Engineer: The binder covers a surface of an HNH endonuclease where short strands, loops and neighbouring helices present mostly small or polar side chains.

The target sequence is: MRPISKGPIPTDTSGNEINFHKYQDARGKLIERLGEICSYCEMHLDSSLAVEHVIPKKPESSGETIQERELDWHNFLLACPNCNSTKGNKDVVPDDYFWPDKDNTFRAFNYSEGGIITPSTELSAELQGKANATIELTGLDKRPL

The starting minibinder, 63 residues long, is: NELFEKLVPIFVEIIKNKSDEEIKKFVEIFNGDLYVEAWVEAAKRTGDKEKVDKIVDFINDLY

Computed backbone of the complex, before any changes:
């Protein structure tokens, strides 16, 4: 999982912040800034990229769409369908995980032979637990490359 | 995987012959990890990029 930068809320040609009416409308700008690459597993996907909601818009606890999460640029990443569906609608407390747009995720994980992903041994025990939680949330250990 | 190989042709036929509303309902029923892979592969096999985007979004609408 490499560090990424999606940048600030997109603006129109007049410099006004864009208000998204549906999350799908953000896909083009996310691709422009991040490339056609999954934010979690780094798989290069042609056009099969989801607008990932970091905090699920339809959380398991409520089962209803939360509009503030659905349309918020700050809650968007790009993910492959597999990472998106594996993370699913699990309730996410962001501080329990590492995020590629907020953290130095390059130093958080160890990549071994066969594409096996584990927590970096350079981390404290607490931070290794956080890295492991991130792997489990996204299912990175279930998709050998 | 034998199940995956059987699912993909079935999903291709659904994508080609059903309305977007009906396809979305099928995705809402069949959406575990293996099904997600089969839906995406099936959509890609149609050669229609708009169908790939729709399938990805139907899956994402669950979360």

How do the two meet?

Analyst: All the structures and outcomes here are computed, and none has been checked by experiment. The binder's helix 4 runs across the target's S47, S48 and A50 toward Y23 and R27, and its tail lies along the target's K57 and K58. Helix 3 covers the target's P81, N82 and S85. Each trial is compared with the incumbent, the best design up to that point.

Engineer: The first trial is D61E, in the binder's helix 4. What happens?

Analyst: It ranks worse. D61 hydrogen-bonds to the target's Y23, while the glutamate version has no reliably predicted placement. The charge is unchanged, so the extra length may be the problem, but there are no new contacts to confirm that.

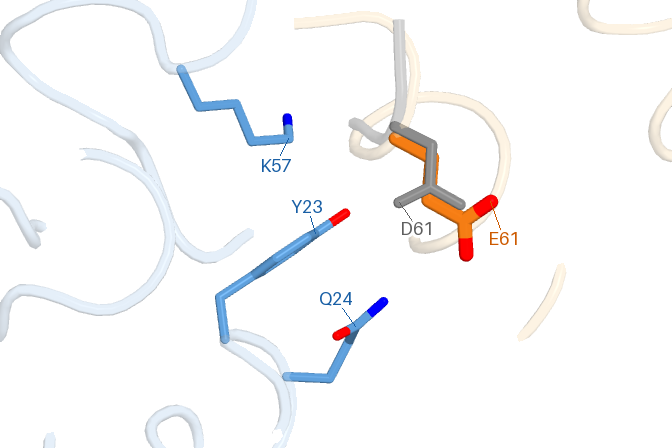
D61E is shown with the old side chain in gray, the new one in orange, and target residues Y23, Q24 and K57 in blue. Throughout, dashed lines are the polar contacts of just the one model drawn; only those that persist from model to model count as bonds in the text.

Engineer: What about D53T, earlier in that helix?

Analyst: It ranks far better and becomes the incumbent. The aspartate only grazes the target's R27 and S47, whereas threonine hydrogen-bonds to the S47 backbone. The binder's K49 also gains a salt bridge to the target's D46. A hydroxyl can donate a hydrogen bond where a carboxylate cannot, which may suit this loop.

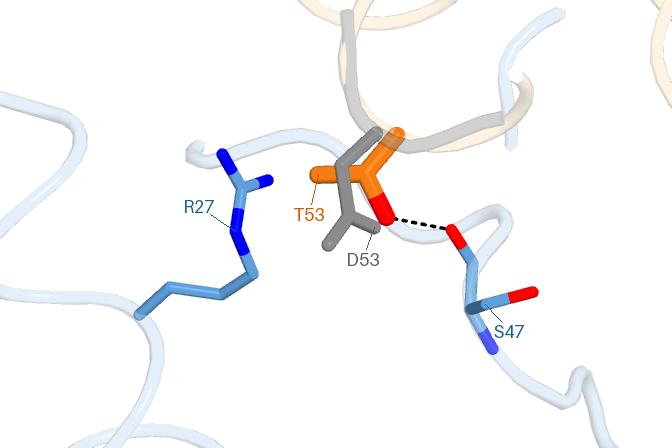
D53T is shown with target residues R27 and S47.

Engineer: And K6I, in helix 1?

Analyst: The ranking is about level, so K6 stays. Neither lysine nor isoleucine keeps any contact with the target.

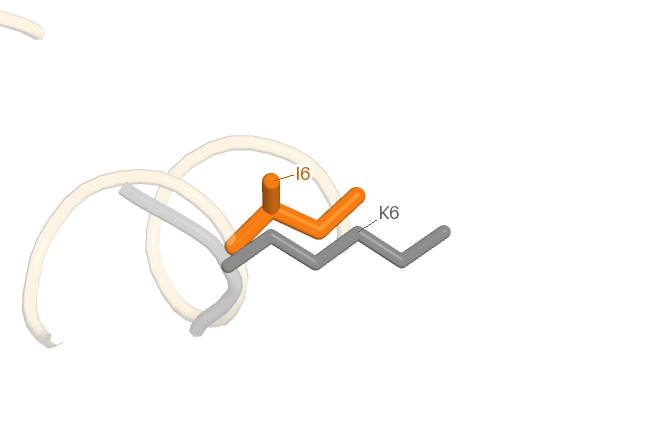
K6I is shown with no target residue close enough to draw.

Engineer: How does N60Q fare in helix 4?

Analyst: The modelled interaction is essentially unchanged, and N60 is kept. Both amides hydrogen-bond to the target's N84 and V51 backbone, rest against Y23 and keep a backbone bond to K57. Glutamine trades contact with A50 for V51 and adds a bond to H53, with no evident gain.

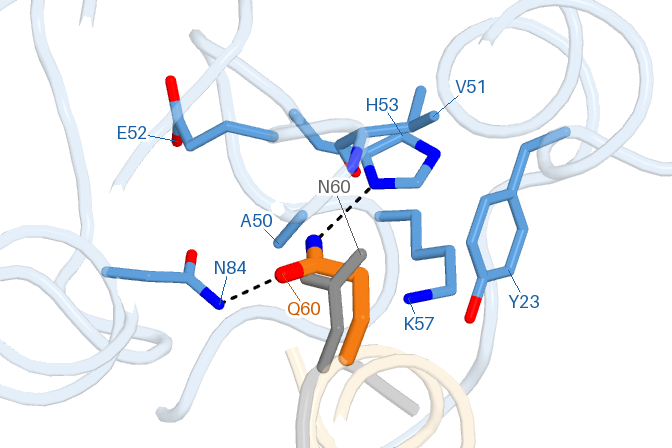
N60Q is shown among target residues including Y23, V51, H53 and N84.

Engineer: What does D61R do?

Analyst: It ranks far worse. In place of the aspartate's bond to the target's Y23, there is no trustworthy bound arrangement to inspect. A long, positive side chain near the target's K57 could be unfavorable, though that is an inference.

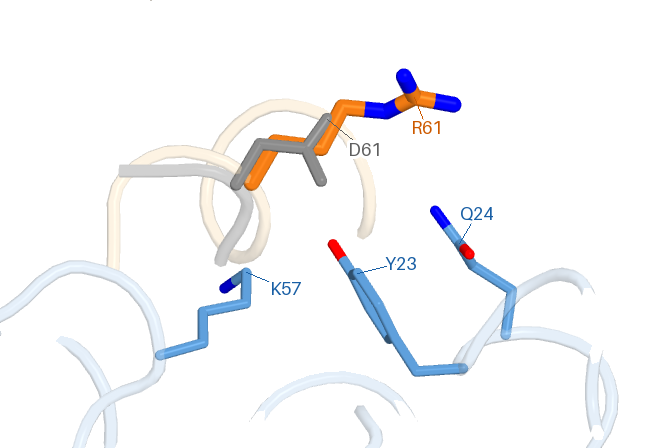
D61R is shown with target residues Y23, Q24 and K57.

Engineer: What follows from K44Y, in helix 3?

Analyst: The modelled interaction gets stronger, and Y44 joins T53 in the incumbent. Lysine hardly reaches the target's S48. Tyrosine lies against S47 and S48 and hydrogen-bonds to D46 and S48, including the S48 backbone. A broad ring tipped with a hydroxyl seems well matched to this small polar loop.

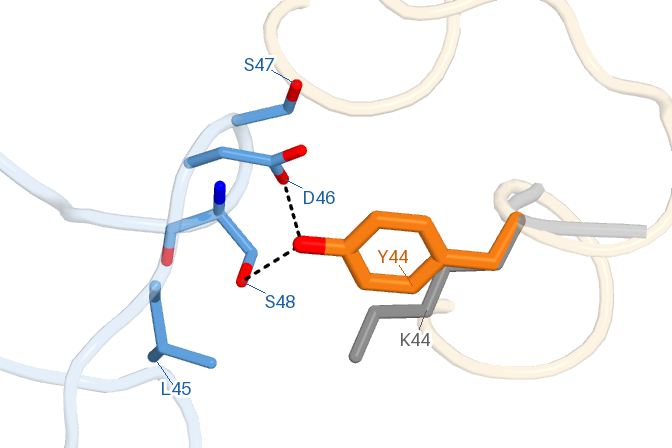
K44Y is shown with target residues L45, D46, S47 and S48.

Engineer: The next trial combines E2L and V8T in helix 1 with I59Q in helix 4. How does it rank?

Analyst: Better, and all three replacements carry forward. Binder positions 2 and 8 have no lasting target contact before or after, and Q59 only brushes the target's P81, where I59 has no steady contact. The contacts do not explain the gain, and no single replacement can take the credit.

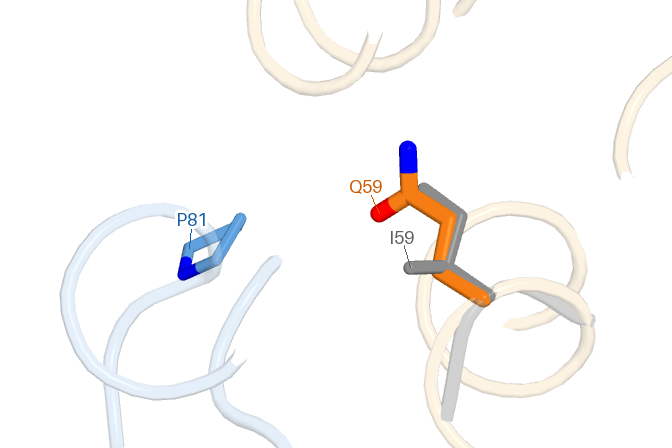
I59Q is shown with target residue P81.

Engineer: What about E37R and Y44L in helix 3, together with Y63F in the tail?

Analyst: That set ranks far worse. R37 retains little of the glutamate's contact with the target's N82. L44 loses the tyrosine's hydrogen bonds and merely skims S47, while F63 keeps the contacts of Y63. Elsewhere, the binder's K49 and D61 gain contacts, but its D33 loses a bond to the target's S85. Losing Y44 plausibly contributes, although this trial does not isolate it.

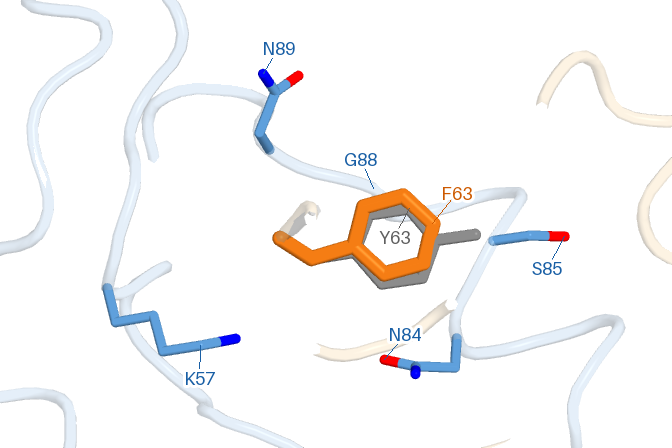
Y63F is shown with target residues K57, N84, S85, G88 and N89.

Engineer: How does D33Q do, in the loop before helix 3?

Analyst: It roughly ties with the incumbent, which stays. Aspartate hydrogen-bonds to the target's S85 and T86 backbone, while glutamine bonds to T86 and leans against it. One polar attachment appears to substitute for another.

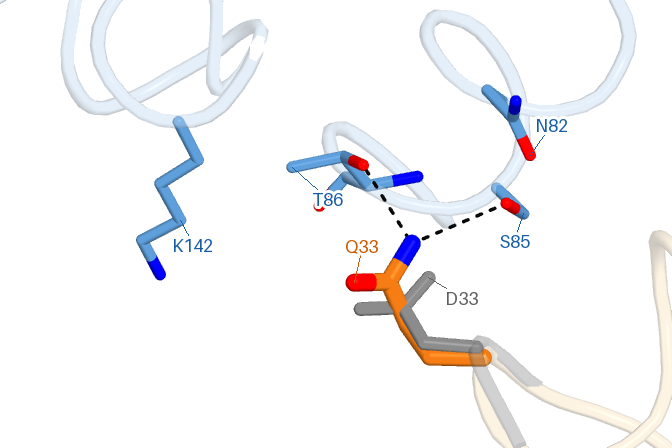
D33Q is shown with target residues N82, S85, T86 and K142.

Engineer: And D61A?

Analyst: The modelled interaction gets weaker. Alanine cannot make the side-chain hydrogen bond to the target's Y23, and has only glancing contact with Y23, K57 and K58. The binder's D57 and N60 also lose their hold on Y23, suggesting that D61 helps keep this patch together.

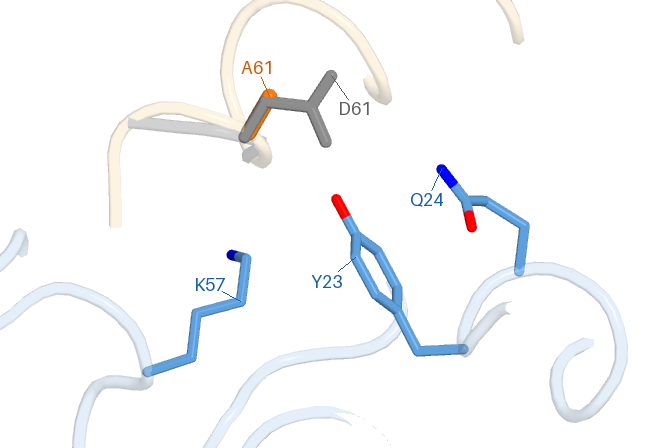
D61A is shown with target residues Y23, Q24 and K57.

Engineer: What happens with V40G, in helix 3?

Analyst: The ranking hardly moves, and V40 remains. Glycine gives up the valine's contact with the target's P81, and the binder's Y44 no longer nestles against S47 and S48, while its D33 gains contact with T86. The valine's contact appears dispensable, or else its loss is offset.

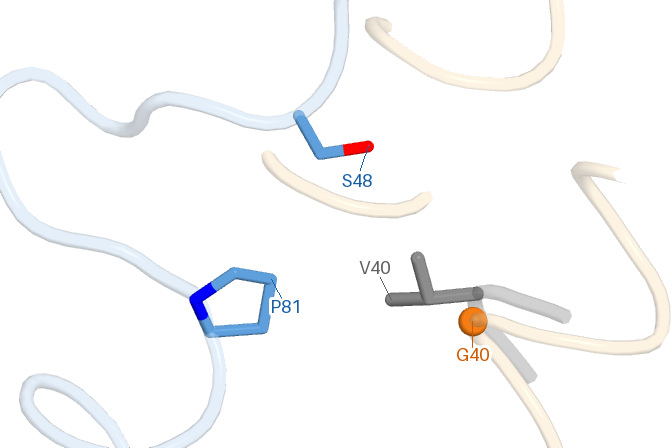
V40G is shown with target residues S48 and P81.

Engineer: And V40Y at the same position?

Analyst: The modelled interaction gets much weaker. Tyrosine sits against the target's M43 and L45 instead of P81. The binder's V36 shifts from P81 and S85 to N82, and its D33 loses the S85 bond, although its W39 and K49 pick up contacts. Since glycine is tolerated, the likely trouble is bulk displacing the helix.

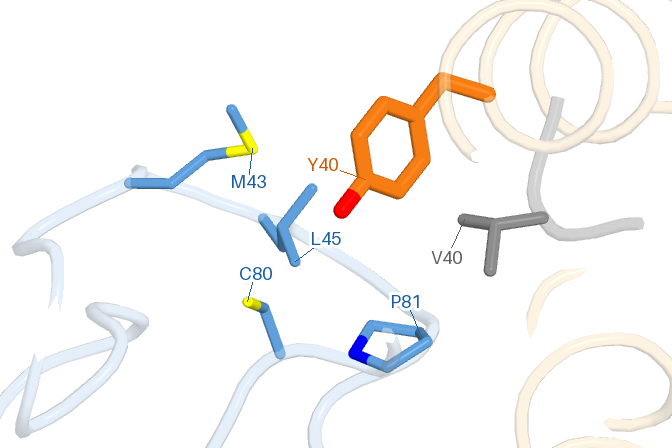
V40Y is shown with target residues M43, L45, C80 and P81, with the old binder laid onto the new pose.

Engineer: How does V56L turn out, in helix 4?

Analyst: It ranks far worse. Valine fits against the target's S48 and A50, whereas leucine meets S48, L49 and P81. The binder's V52 loses S48, and its Y44 loses S47 and moves its D46 bond to that residue's backbone. One extra carbon and a different branch point seem enough to disturb a close fit.

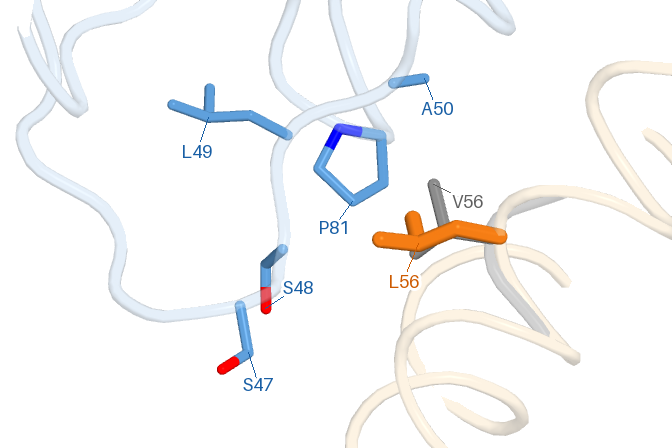
V56L is shown with target residues S47, S48, L49, A50 and P81.

Engineer: What about Y63N, in the tail?

Analyst: It ranks about the same, so Y63 stays. Asparagine keeps the backbone pairing with the target's K57 and K58 and the contact with G88. Hydrogen bonds to N84 replace the tyrosine's packing against N84 and S85. Phenylalanine also preserves that pairing, so the main chain may matter most here.

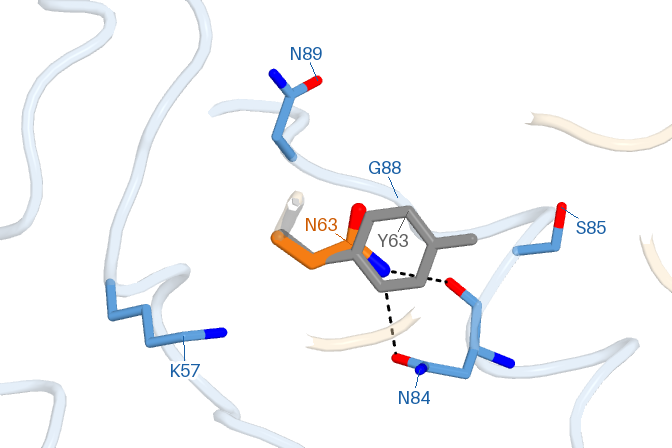
Y63N is shown with target residues K57, N84, S85, G88 and N89.

Engineer: Where does D61V land?

Analyst: It ranks worse than the incumbent. Valine loses the hydrogen bond to the target's Y23 and makes only faint contact there and with K57 and K58. The binder's D57 and N60 again let go of Y23, and N60 also leaves A50. Nonpolar bulk apparently cannot stand in for the carboxylate.

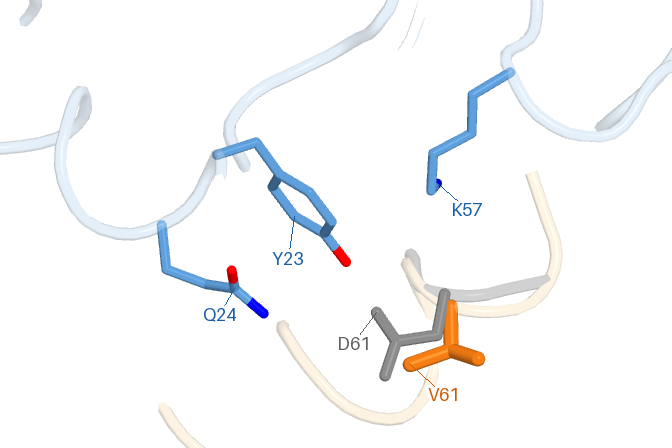
D61V is shown with target residues Y23, Q24 and K57.

Engineer: And D61P?

Analyst: This one ranks far worse, and its position on the target is too uncertain to interpret. Proline cannot reproduce the aspartate's bond to the target's Y23. It also lacks a backbone amide hydrogen, so it may distort the end of helix 4.

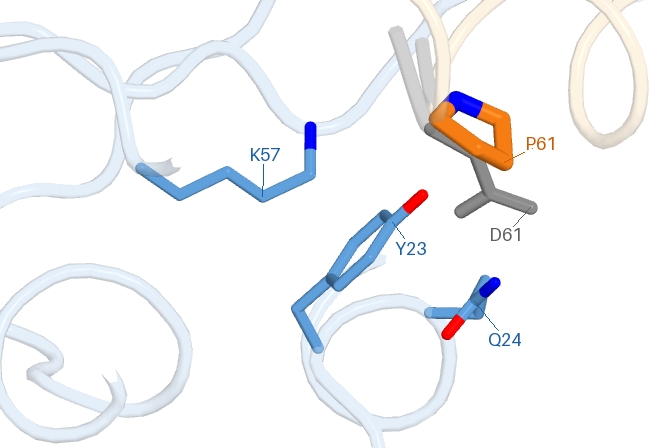
D61P is shown with target residues Y23, Q24 and K57.

Engineer: What comes of combining G32D in the loop, E37A in helix 3 and L62Y in helix 4?

Analyst: The modelled interaction gets weaker. D32 loses the glycine's slight contact with the target's S85, A37 loses N82, and the binder's D33 no longer bonds to S85. Y62, like leucine, stays at the fringe of the target's K58 and N89, now grazing K57 too. The cost cannot be assigned to any one replacement.

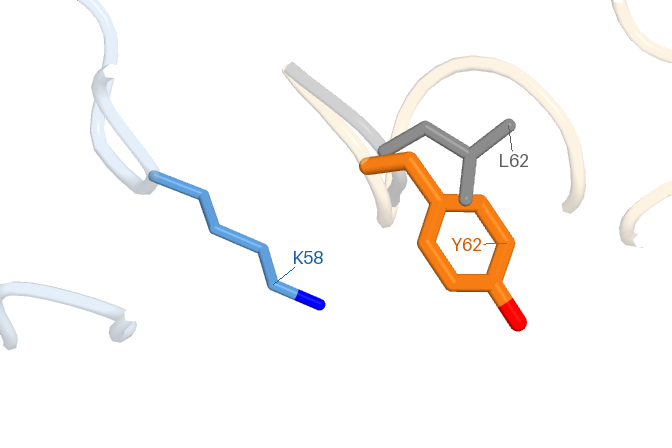
L62Y is shown with target residue K58.

Engineer: How about G32N alone?

Analyst: There is no appreciable change in rank, and G32 is retained. Asparagine also drops the marginal contact with the target's S85, which suggests that contact contributes little.

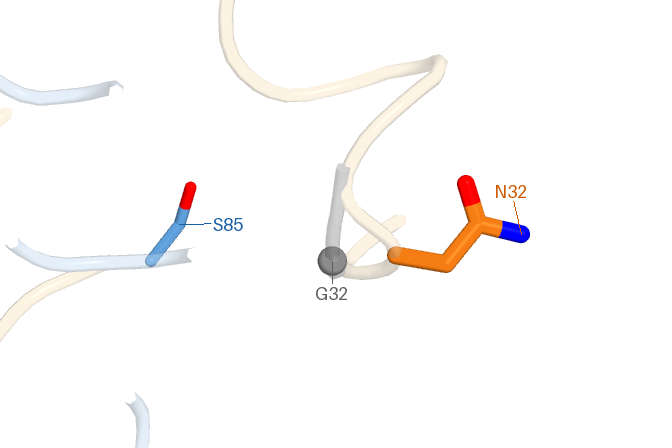
G32N is shown with target residue S85.

Engineer: Which design is best overall?

Analyst: The incumbent carrying E2L, V8T, K44Y, D53T and I59Q. It ranks far better than the start, and its interface is predicted with confidence.

Its sequence is: NLLFEKLTPIFVEIIKNKSDEEIKKFVEIFNGDLYVEAWVEAAYRTGDKEKVTKIVDFQNDLY

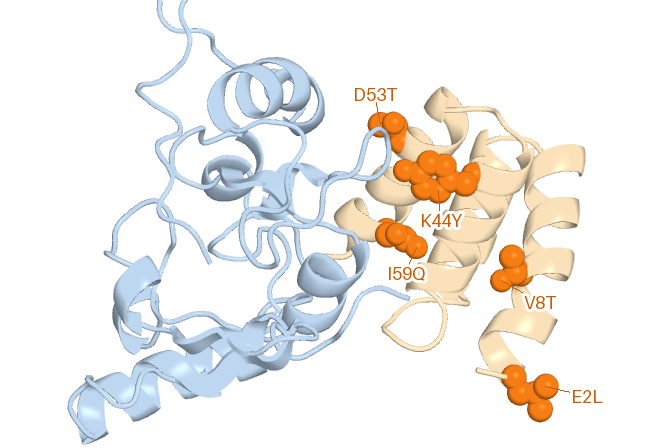
The whole final complex is shown with the target in pale blue, the binder in pale orange and the side chains that differ from the start as orange spheres.

Engineer: What does this target want from a binder?

Analyst: The predictions favor hydroxyl-bearing side chains facing the target's D46 to S48 loop: threonine at binder position 53 and tyrosine at 44, with K49 supplying a salt bridge. Along helix 4, they favor a compact valine at 56 and an aspartate at 61 to bond with the target's Y23. Either amide serves at 60, and position 63 seems to work mainly through its backbone.

In the modelled complex, the binder's V36 covers the target's P81 and S85, E37 meets N82, V52 lies against S47 and S48, and D57 pairs with R27, though none of these binder positions is varied alone. Position 33 accepts aspartate or glutamine, and position 40 accepts valine or glycine.

The predictions argue against a large ring at 40, leucine at 56 and every replacement tried at 61, even glutamate. Overall, they favor small side chains where the helices lie close to the target, surrounded by polar groups with suitable reach for hydrogen bonding.